# Editing a minibinder against a bacterial glutaredoxin

The target is a bacterial glutaredoxin, from a family of small proteins involved in cellular redox chemistry.

Target sequence: MTIAPELKQQLDEIIAEHSVLLFMKGNKNMPMCGFSANTVECLKLASFDNFATVNVLENEDVRTAMKEYSDWPTFPQLYIDGEFIGGADIIKEMFDDGELQEIAEELETK

The starting binder has 88 residues: MRRRRRGGGSEEQEEEEEELRDLQFKVDDIFLKMLDEVQDLKKEFRRIEDRELKRELLEILREVRMGLYYEKEKVDERFEDLYEEIRQ

This is the structural model for those sequences.
Amino acid sequence: MTIAPELKQQLDEIIAEHSVLLFMKGNKNMPMCGFSANTVECLKLASFDNFATVNVLENEDVRTAMKEYSDWPTFPQLYIDGEFIGGADIIKEMFDDGELQEIAEELETK
Amino acid sequence: MRRRRRGGGSEEQEEEEEELRDLQFKVDDIFLKMLDEVQDLKKEFRRIEDRELKRELLEILREVRMGLYYEKEKVDERFEDLYEEIRQ
Repeated sequence: MTIAPELKQQLDEIIAEHSVLLFMKGNKNMPMCGFSANTVECLKLASFDNFATVNVLENEDVRTAMKEYSDWPTFPQLYIDGEFIGGADIIKEMFDDGELQEIAEELETK
Repeated sequence: MRRRRRGGGSEEQEEEEEELRDLQFKVDDIFLKMLDEVQDLKKEFRRIEDRELKRELLEILREVRMGLYYEKEKVDERFEDLYEEIRQ
């Protein structure tokens, strides 16, 4: 394990605190790469009204750590209820299949 | 071409960044399309009856998919360097 323990604890906490958390390049209003932009759009179109984001371009330690944490080499990285859901292609597939919309509905009834 | 107004006012920097972002998004669209094609092949490979052949071919597609993601991250880092040049 190469993630510093204090940083790992902080990541554990933020991932647990938010029902929907997107680690991305940029923010919702200004995604800084096309994969992050596509994922934000999928989430918005699937009616995720309130999702949290972490802009990894503002913190290289978080950017490096999340590649190990999720065992995933790039961004975005989507977490729902503490579970790593996937990167851009998985989220787009889930949107195209309607699965992402079903998850949004389930979260809204909680 | 960019040497003329390097470090200009915030309005010019915003326009340069928007142009670069449009170009980056076009490159990213190419990656997304390639990943779509990999996903289509994955569906075809899952129909293969020979379980060992199916497993080997799906592993090859996984390697291709991961290679595309690694290259995508490298391309992003190159664009990030370009954004830094505009801001300086």

The target's site includes a stretch from Pro31 to Asn38 and a loop carrying Trp72, Pro73 and Thr74. Charged residues flank them: Lys25, Arg63 and Lys67 in one group, Asp89, Lys92 and Glu93 in another. The binder meets this surface with two helices.

All structures and outcomes here are computed predictions, and real binding may differ. Each mutant is built from and compared with the working design, the best so far. Edits always refer to the binder.

## 1. Leu32Ser and Glu77Tyr

Leu32 packs against target Phe35 and Asn38, while Glu77 grazes target Arg63 and Lys67. Is this mutant worth pursuing for binding?

Result: No, predicted binding is far worse. Tyr77 hydrogen-bonds to target Glu60 and Arg63, but Ser32 only brushes Phe35, and binder Asp36 loses its salt bridge to target Lys92. Serine may be too small to cover the ring.

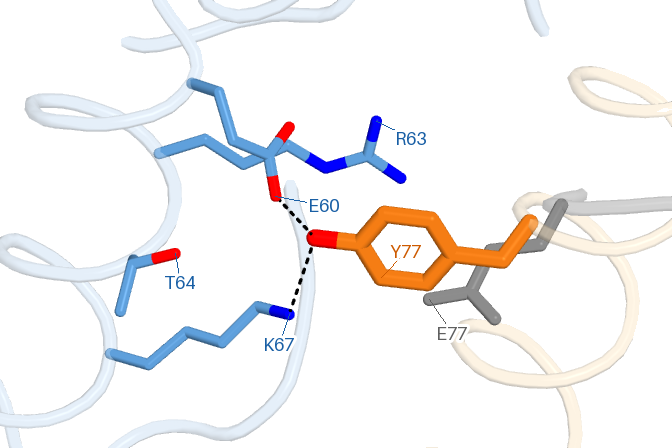
Glu77Tyr near target Glu60, Arg63 and Lys67, with the old side chain gray, the new one orange and target residues blue. The close-ups each come from a single predicted structure, whose polar contacts are dashed; the text follows the consensus of the predictions, so the two can differ.

## 2. Asp28Asn and Glu73Asp

Asp28 hydrogen-bonds to the backbone of target Gly34. Glu73 forms salt bridges with target Lys25, Arg63 and Lys67. Tighter or looser binding?

Result: Far looser, the prediction says, with no reliable placement of the binder. Aspartate may be too short to span that positive cluster, though the edits are not separated.

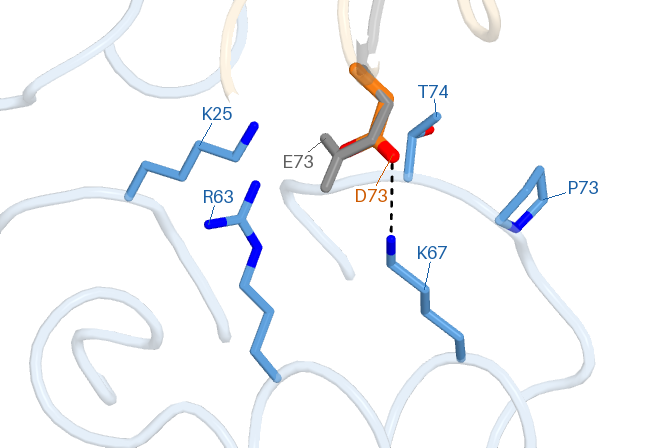
Glu73Asp with target Lys25, Arg63 and Lys67.

## 3. Phe31Leu, Leu32Gln and Tyr69Arg

All three old residues touch target Phe35, and Tyr69 also hydrogen-bonds to target Asp89. Do these edits compromise binding?

Result: Yes, predicted binding suffers badly, and no convincing complex forms. Losing two rings and a leucine probably strips Phe35 of its nonpolar cover.

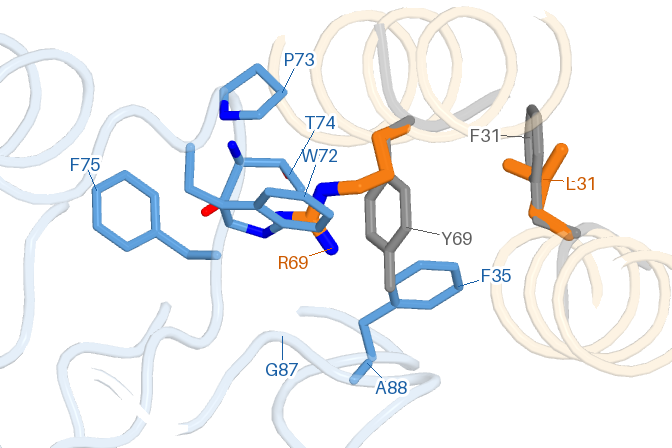
Tyr69Arg and Phe31Leu overlaid on the earlier pose, near target Phe35 and Trp72.

## 4. Arg21Tyr and Tyr69Asn

Arg21 rests on target Met32. Tyr69 lies against target Phe35, Trp72, Thr74 and Asp89. Does the mutant gain or lose affinity?

Result: It gains predicted affinity and becomes the working design. Tyr21 keeps the Met32 contact and adds a hydrogen bond to the backbone of target Pro31. Asn69 leaves Phe35 but sits against the Trp72 loop, hydrogen-bonding to Thr74 and Asp89. Either edit could be responsible.

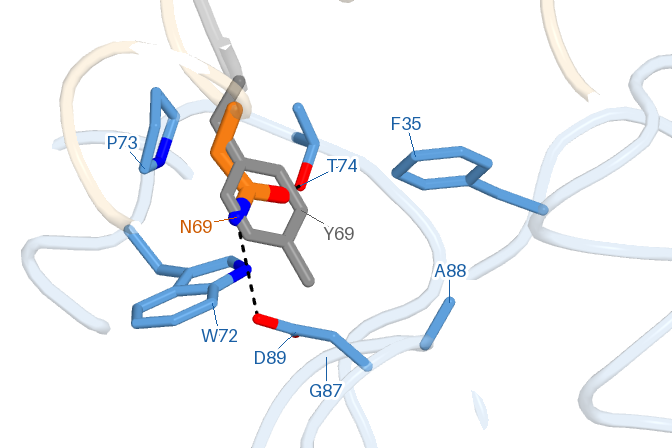
Tyr69Asn with target Trp72, Pro73, Thr74 and Asp89.

## 5. Phe25Leu and Asp28Asn

Phe25 covers target Cys33, Gly34 and Ala37, next to Asp28's backbone hydrogen bond. What is the verdict: tighter, looser or the same?

Result: Much looser in the model, which cannot settle on a pose. Leucine may cover this stretch less well than a flat ring, but neither edit is isolated.

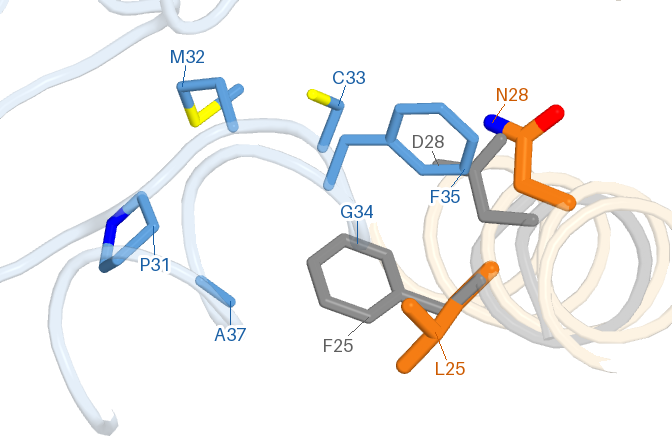
Phe25Leu and Asp28Asn overlaid on the earlier pose, near target Cys33, Gly34 and Ala37.

## 6. Phe31Tyr, Lys42Phe and Asp76Glu

Phe31 touches target Phe35, Lys42 pairs with target Glu93, and Asp76 with target Lys25. Would this mutant bind less well than the working design?

Result: Yes, it is expected to bind far less well. Tyr31 and Glu76 keep their partners, and Glu76 also reaches target Cys33 and Phe35. Phe42 finds no stable contact, so the lost salt bridge is one plausible cost.

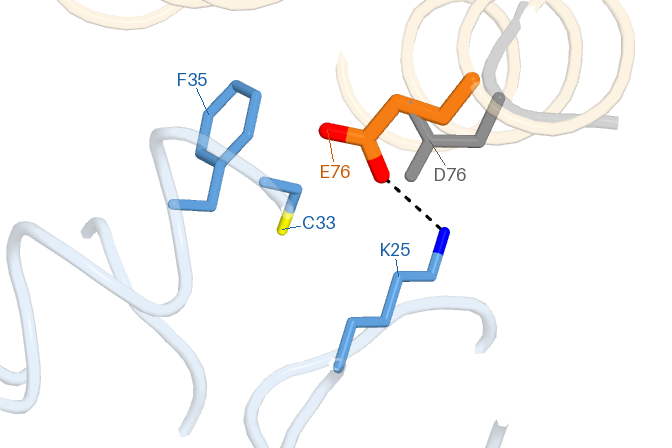
Asp76Glu with target Lys25, Cys33 and Phe35.

## 7. Asn69Tyr and Lys72Ala

Asn69 hydrogen-bonds to target Thr74 and Asp89, and Lys72 leans on target Phe35 and Thr74. Is this pair worth pursuing?

Result: Not for binding, which is predicted to be about the same, so neither edit is kept. Tyr69 regains Phe35 and hydrogen-bonds to target Ala88 and Asp89, while Ala72 touches only Phe35. Position 69 seems to accept either neutral hydrogen bonder.

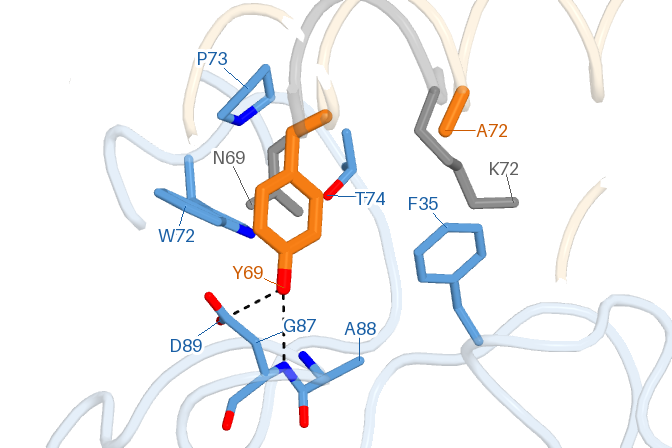
Asn69Tyr and Lys72Ala with target Phe35, Thr74 and Asp89.

## 8. Leu32Gln, Met66Ile and Tyr70Leu

Leu32 sits on target Phe35 and Asn38, Met66 on target Trp72 and Pro73, and Tyr70 on Pro73. Does binding tighten or loosen?

Result: Modelled binding loosens sharply. Leu70 still meets Pro73, but Gln32 and Ile66 only skim the target. Weaker packing on both helices is the likely cause.

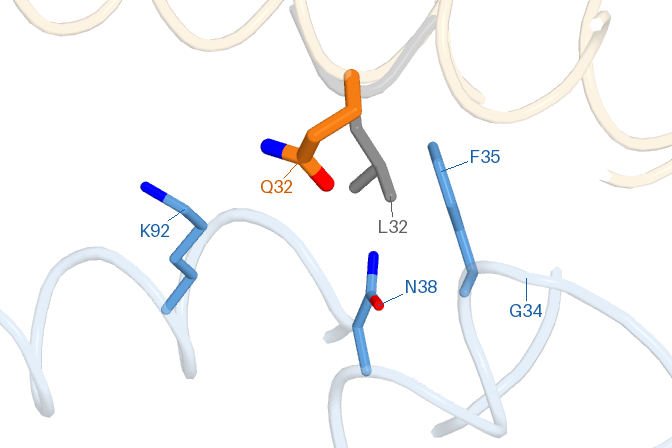
Leu32Gln with target Phe35, Asn38 and Lys92.

## 9. Leu32Phe, Lys42Met and Asp76Asn

Leu32 packs against target Phe35, while Lys42 and Asp76 form salt bridges to target Glu93 and Lys25. Is binding compromised?

Result: Yes, severely in the prediction, which gives no trustworthy pose. Two charge pairs disappear, and the rigid ring may also fit poorly at position 32.

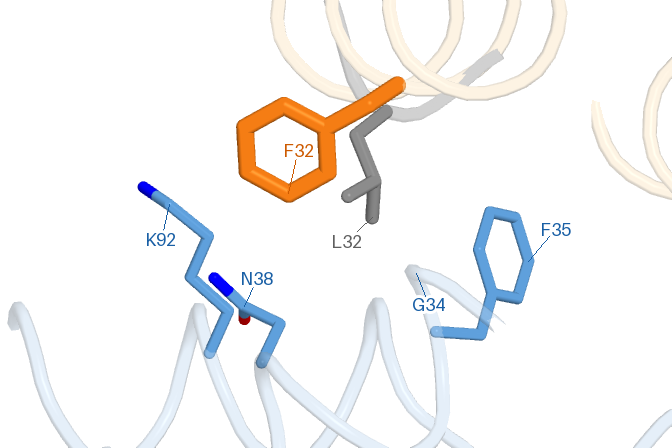
Leu32Phe overlaid on the earlier pose, near target Phe35 and Asn38.

## 10. Leu32Val and Arg65Glu

Leu32 contacts target Phe35 and Asn38, and Arg65 lies against target Asp89. Is affinity gained or lost?

Result: A great deal of predicted affinity is lost, and the binder has no clear placement. Glu65 would probably repel Asp89, and valine has less reach than leucine.

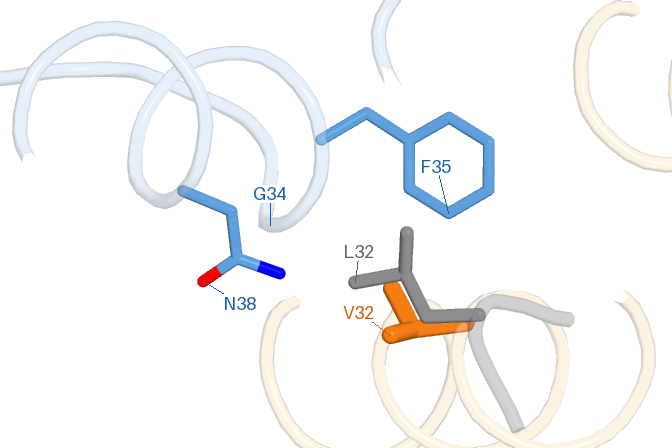
Leu32Val with target Gly34, Phe35 and Asn38.

## 11. Arg65Met and Lys72Glu

Arg65 adjoins target Asp89, and Lys72 touches target Phe35 and Thr74. Tighter, looser or the same?

Result: Far looser by prediction, with an uncertain pose. Methionine cannot complement Asp89's charge. Since alanine was tolerated at 72, any harm there may come from adding an acid rather than losing lysine.

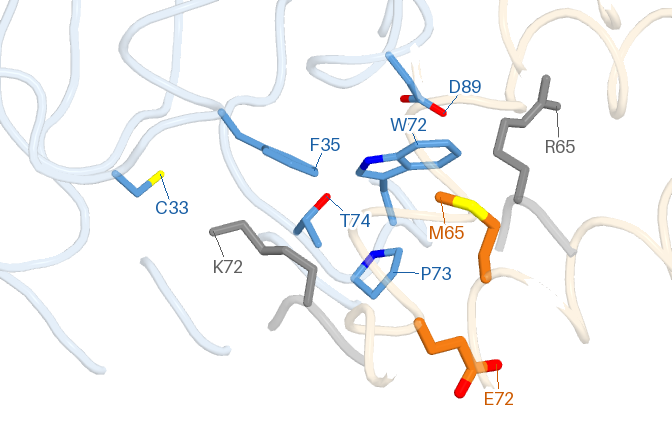
Lys72Glu and Arg65Met overlaid on the earlier pose, near target Phe35, Thr74 and Asp89.

## 12. Gln24Met, Asp28Asn and Gln39Ser

Gln24 grazes target Met32 and Cys33, Asp28 hydrogen-bonds to target Gly34, and Gln39 to target Glu93. Would this mutant bind less well?

Result: No, it is predicted to bind better, and it becomes the working design. Met24 settles onto Cys33, a suitably nonpolar partner, and Asn28 keeps the backbone bond. Ser39 touches Glu93 without a hydrogen bond, while binder Arg65 gains salt bridges to target Asp89 and Glu93. Credit cannot be divided, but Asn28 alone seems unlikely to explain mutants 2 and 5.

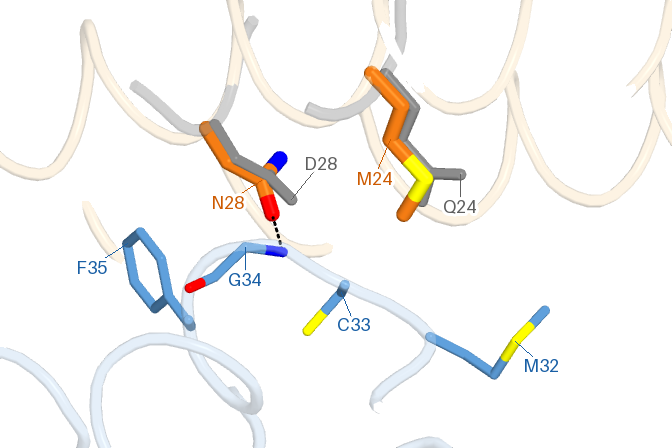
Asp28Asn and Gln24Met with target Met32, Cys33 and Gly34.

## 13. Asn28Asp and Tyr70Leu

Asn28 bonds to the backbone of target Gly34, and Tyr70 rests on target Pro73. Are these edits worth pursuing?

Result: Not for binding; the prediction is essentially unchanged, and they are set aside. Asp28 bonds to the backbone of both Gly34 and target Phe35, and Leu70 keeps Pro73. Both positions appear to have some latitude.

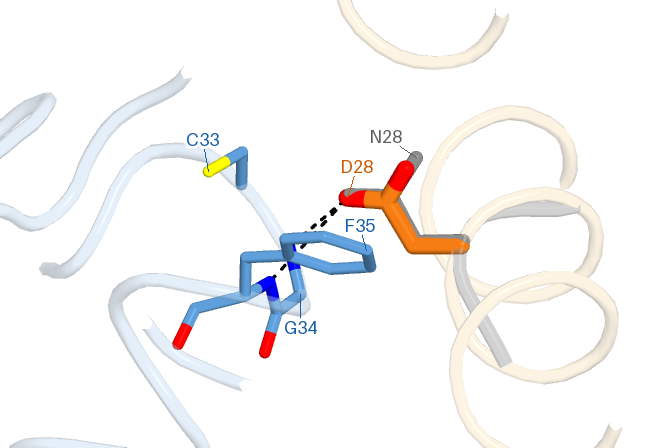
Asn28Asp with target Cys33, Gly34 and Phe35.

## 14. Leu32Met, Ile60Leu and Tyr83Phe

Leu32 meets target Phe35 and Asn38, whereas Ile60 and Tyr83 have no consistent target contact. Tighter or looser?

Result: Neither, really, in the model, so the working design stands. Met32 keeps both partners and extends to target Ala88, Asp89 and Lys92; the other two stay off the interface. A flexible nonpolar chain apparently substitutes for leucine.

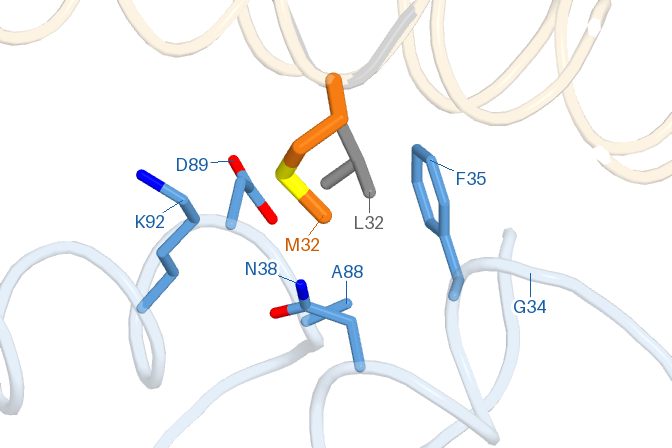
Leu32Met with target Phe35, Asn38, Asp89 and Lys92.

## 15. Arg6Pro and Ile60Leu

Neither Arg6, in a binder loop, nor Ile60 regularly touches the target. Do these edits compromise binding?

Result: No, predicted binding is intact, though no better, and they are not kept. The new residues also make no lasting contact, which probably explains it.

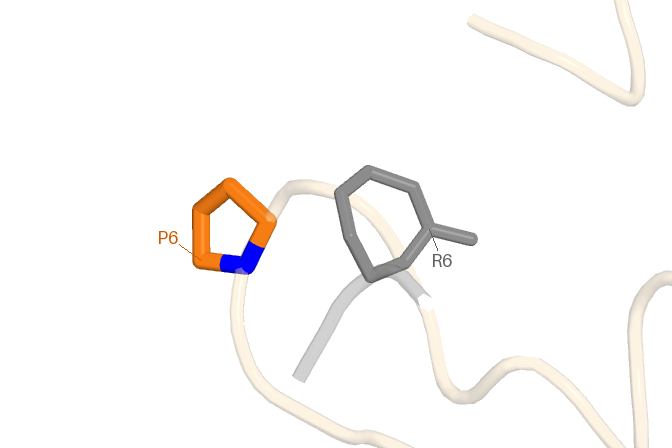
Arg6Pro, with the old binder overlaid on the new pose and no target residue close enough to draw.

## 16. Tyr21Arg, Asn69Asp and Tyr70Leu

Tyr21 hydrogen-bonds to target Pro31, Asn69 to target Thr74 and Asp89, and Tyr70 touches target Pro73. Does affinity rise or fall?

Result: Computed affinity falls steeply, leaving no dependable pose. Leu70 was tolerated before, so suspicion falls on placing an acid beside Asp89 and giving up Tyr21's bond.

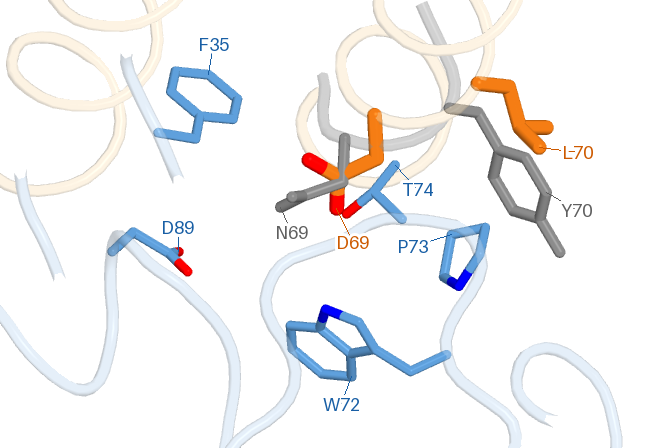
Asn69Asp and Tyr70Leu with target Pro73, Thr74 and Asp89.

## 17. Lys54Arg, Asp76Asn and Tyr83Phe

Only Asp76 steadily contacts the target, through its salt bridge to Lys25. What is the verdict on binding?

Result: Much looser, as predicted, with no credible complex. The other edits are off the interface, so neutralizing Asp76 is the likeliest cause.

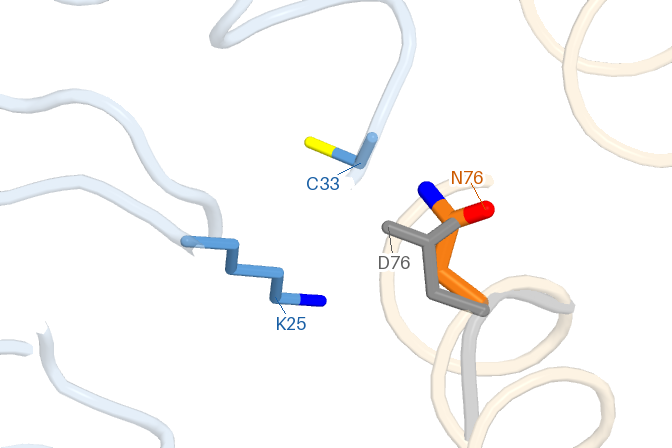
Asp76Asn overlaid on the earlier pose, near target Lys25 and Cys33.

## 18. Leu32Met and Asp76Asn

Leu32 packs against target Phe35 and Asn38, and Asp76 pairs with target Lys25. Would this mutant bind less well?

Result: Yes, far less well in the model, which finds no firm pose. Met32 was tolerated in mutant 14, which points again to the missing charge at 76.

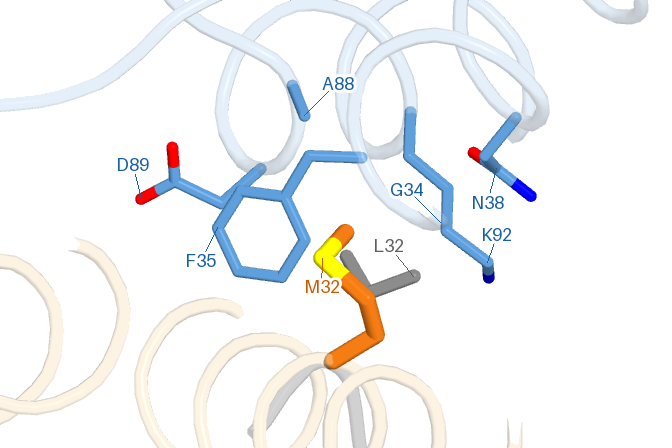
Leu32Met overlaid on the earlier pose, near target Phe35 and Asn38.

## 19. Met1Ser, Lys43Arg and Glu73Asp

Met1 has no stable target contact, Lys43 pairs with target Asp97, and Glu73 bridges target Lys25, Arg63 and Lys67. Is this mutant worth pursuing?

Result: No, it is predicted to bind worse. Ser1 stays off the interface and Arg43 keeps its salt bridge, but Asp73 reaches only Lys67. The shorter acid is the probable cause.

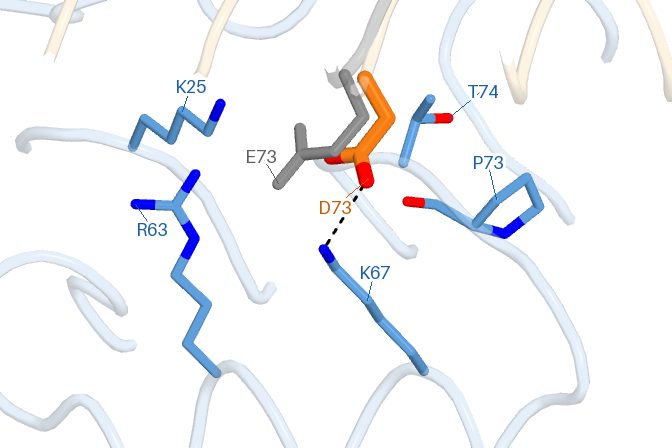
Glu73Asp with target Lys25, Arg63 and Lys67.

## What this target wants

The best design is mutant 12, carrying Arg21Tyr, Gln24Met, Asp28Asn, Gln39Ser and Tyr69Asn. It is predicted to bind better than the start, with a confidently modelled interface.

Final sequence: MRRRRRGGGSEEQEEEEEELYDLMFKVNDIFLKMLDEVSDLKKEFRRIEDRELKRELLEILREVRMGLNYEKEKVDERFEDLYEEIRQ

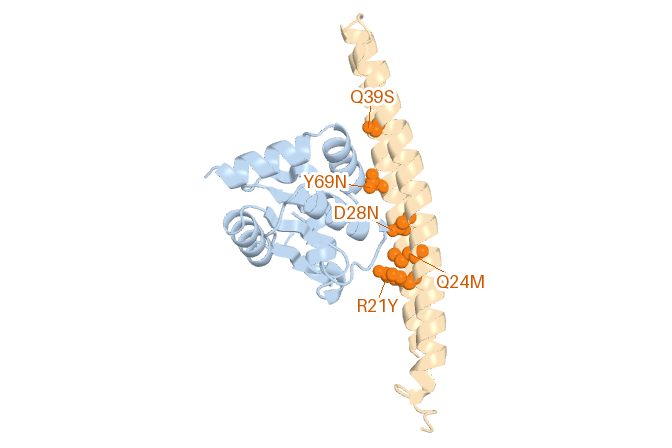
The final complex, with the target pale blue, the binder pale orange and side chains that differ from the start as orange spheres.

Most edits came in groups, so single-position preferences are inferences. The predictions favor nonpolar cover for the target's Met32 to Phe35 stretch, supplied by binder Tyr21, Met24, Phe25, Phe31, Leu35 and leucine or methionine at 32. Asparagine or aspartate at binder position 28 bonds to the backbone there. At the target's Trp72 loop, they favor binder Met66, asparagine or tyrosine at 69, and tyrosine or leucine at 70.

Around these patches, they favor complementary charge. Binder Glu73 needs its length to span target Lys25, Arg63 and Lys67, and binder Asp76 needs its charge for Lys25. Binder Arg65 and Lys42 answer target Asp89 and Glu93.

The changes to avoid, by these predictions, are small or polar residues at binder position 32, charges at 69, a shorter acid at 73, and loss of the native charge at 42, 65 or 76.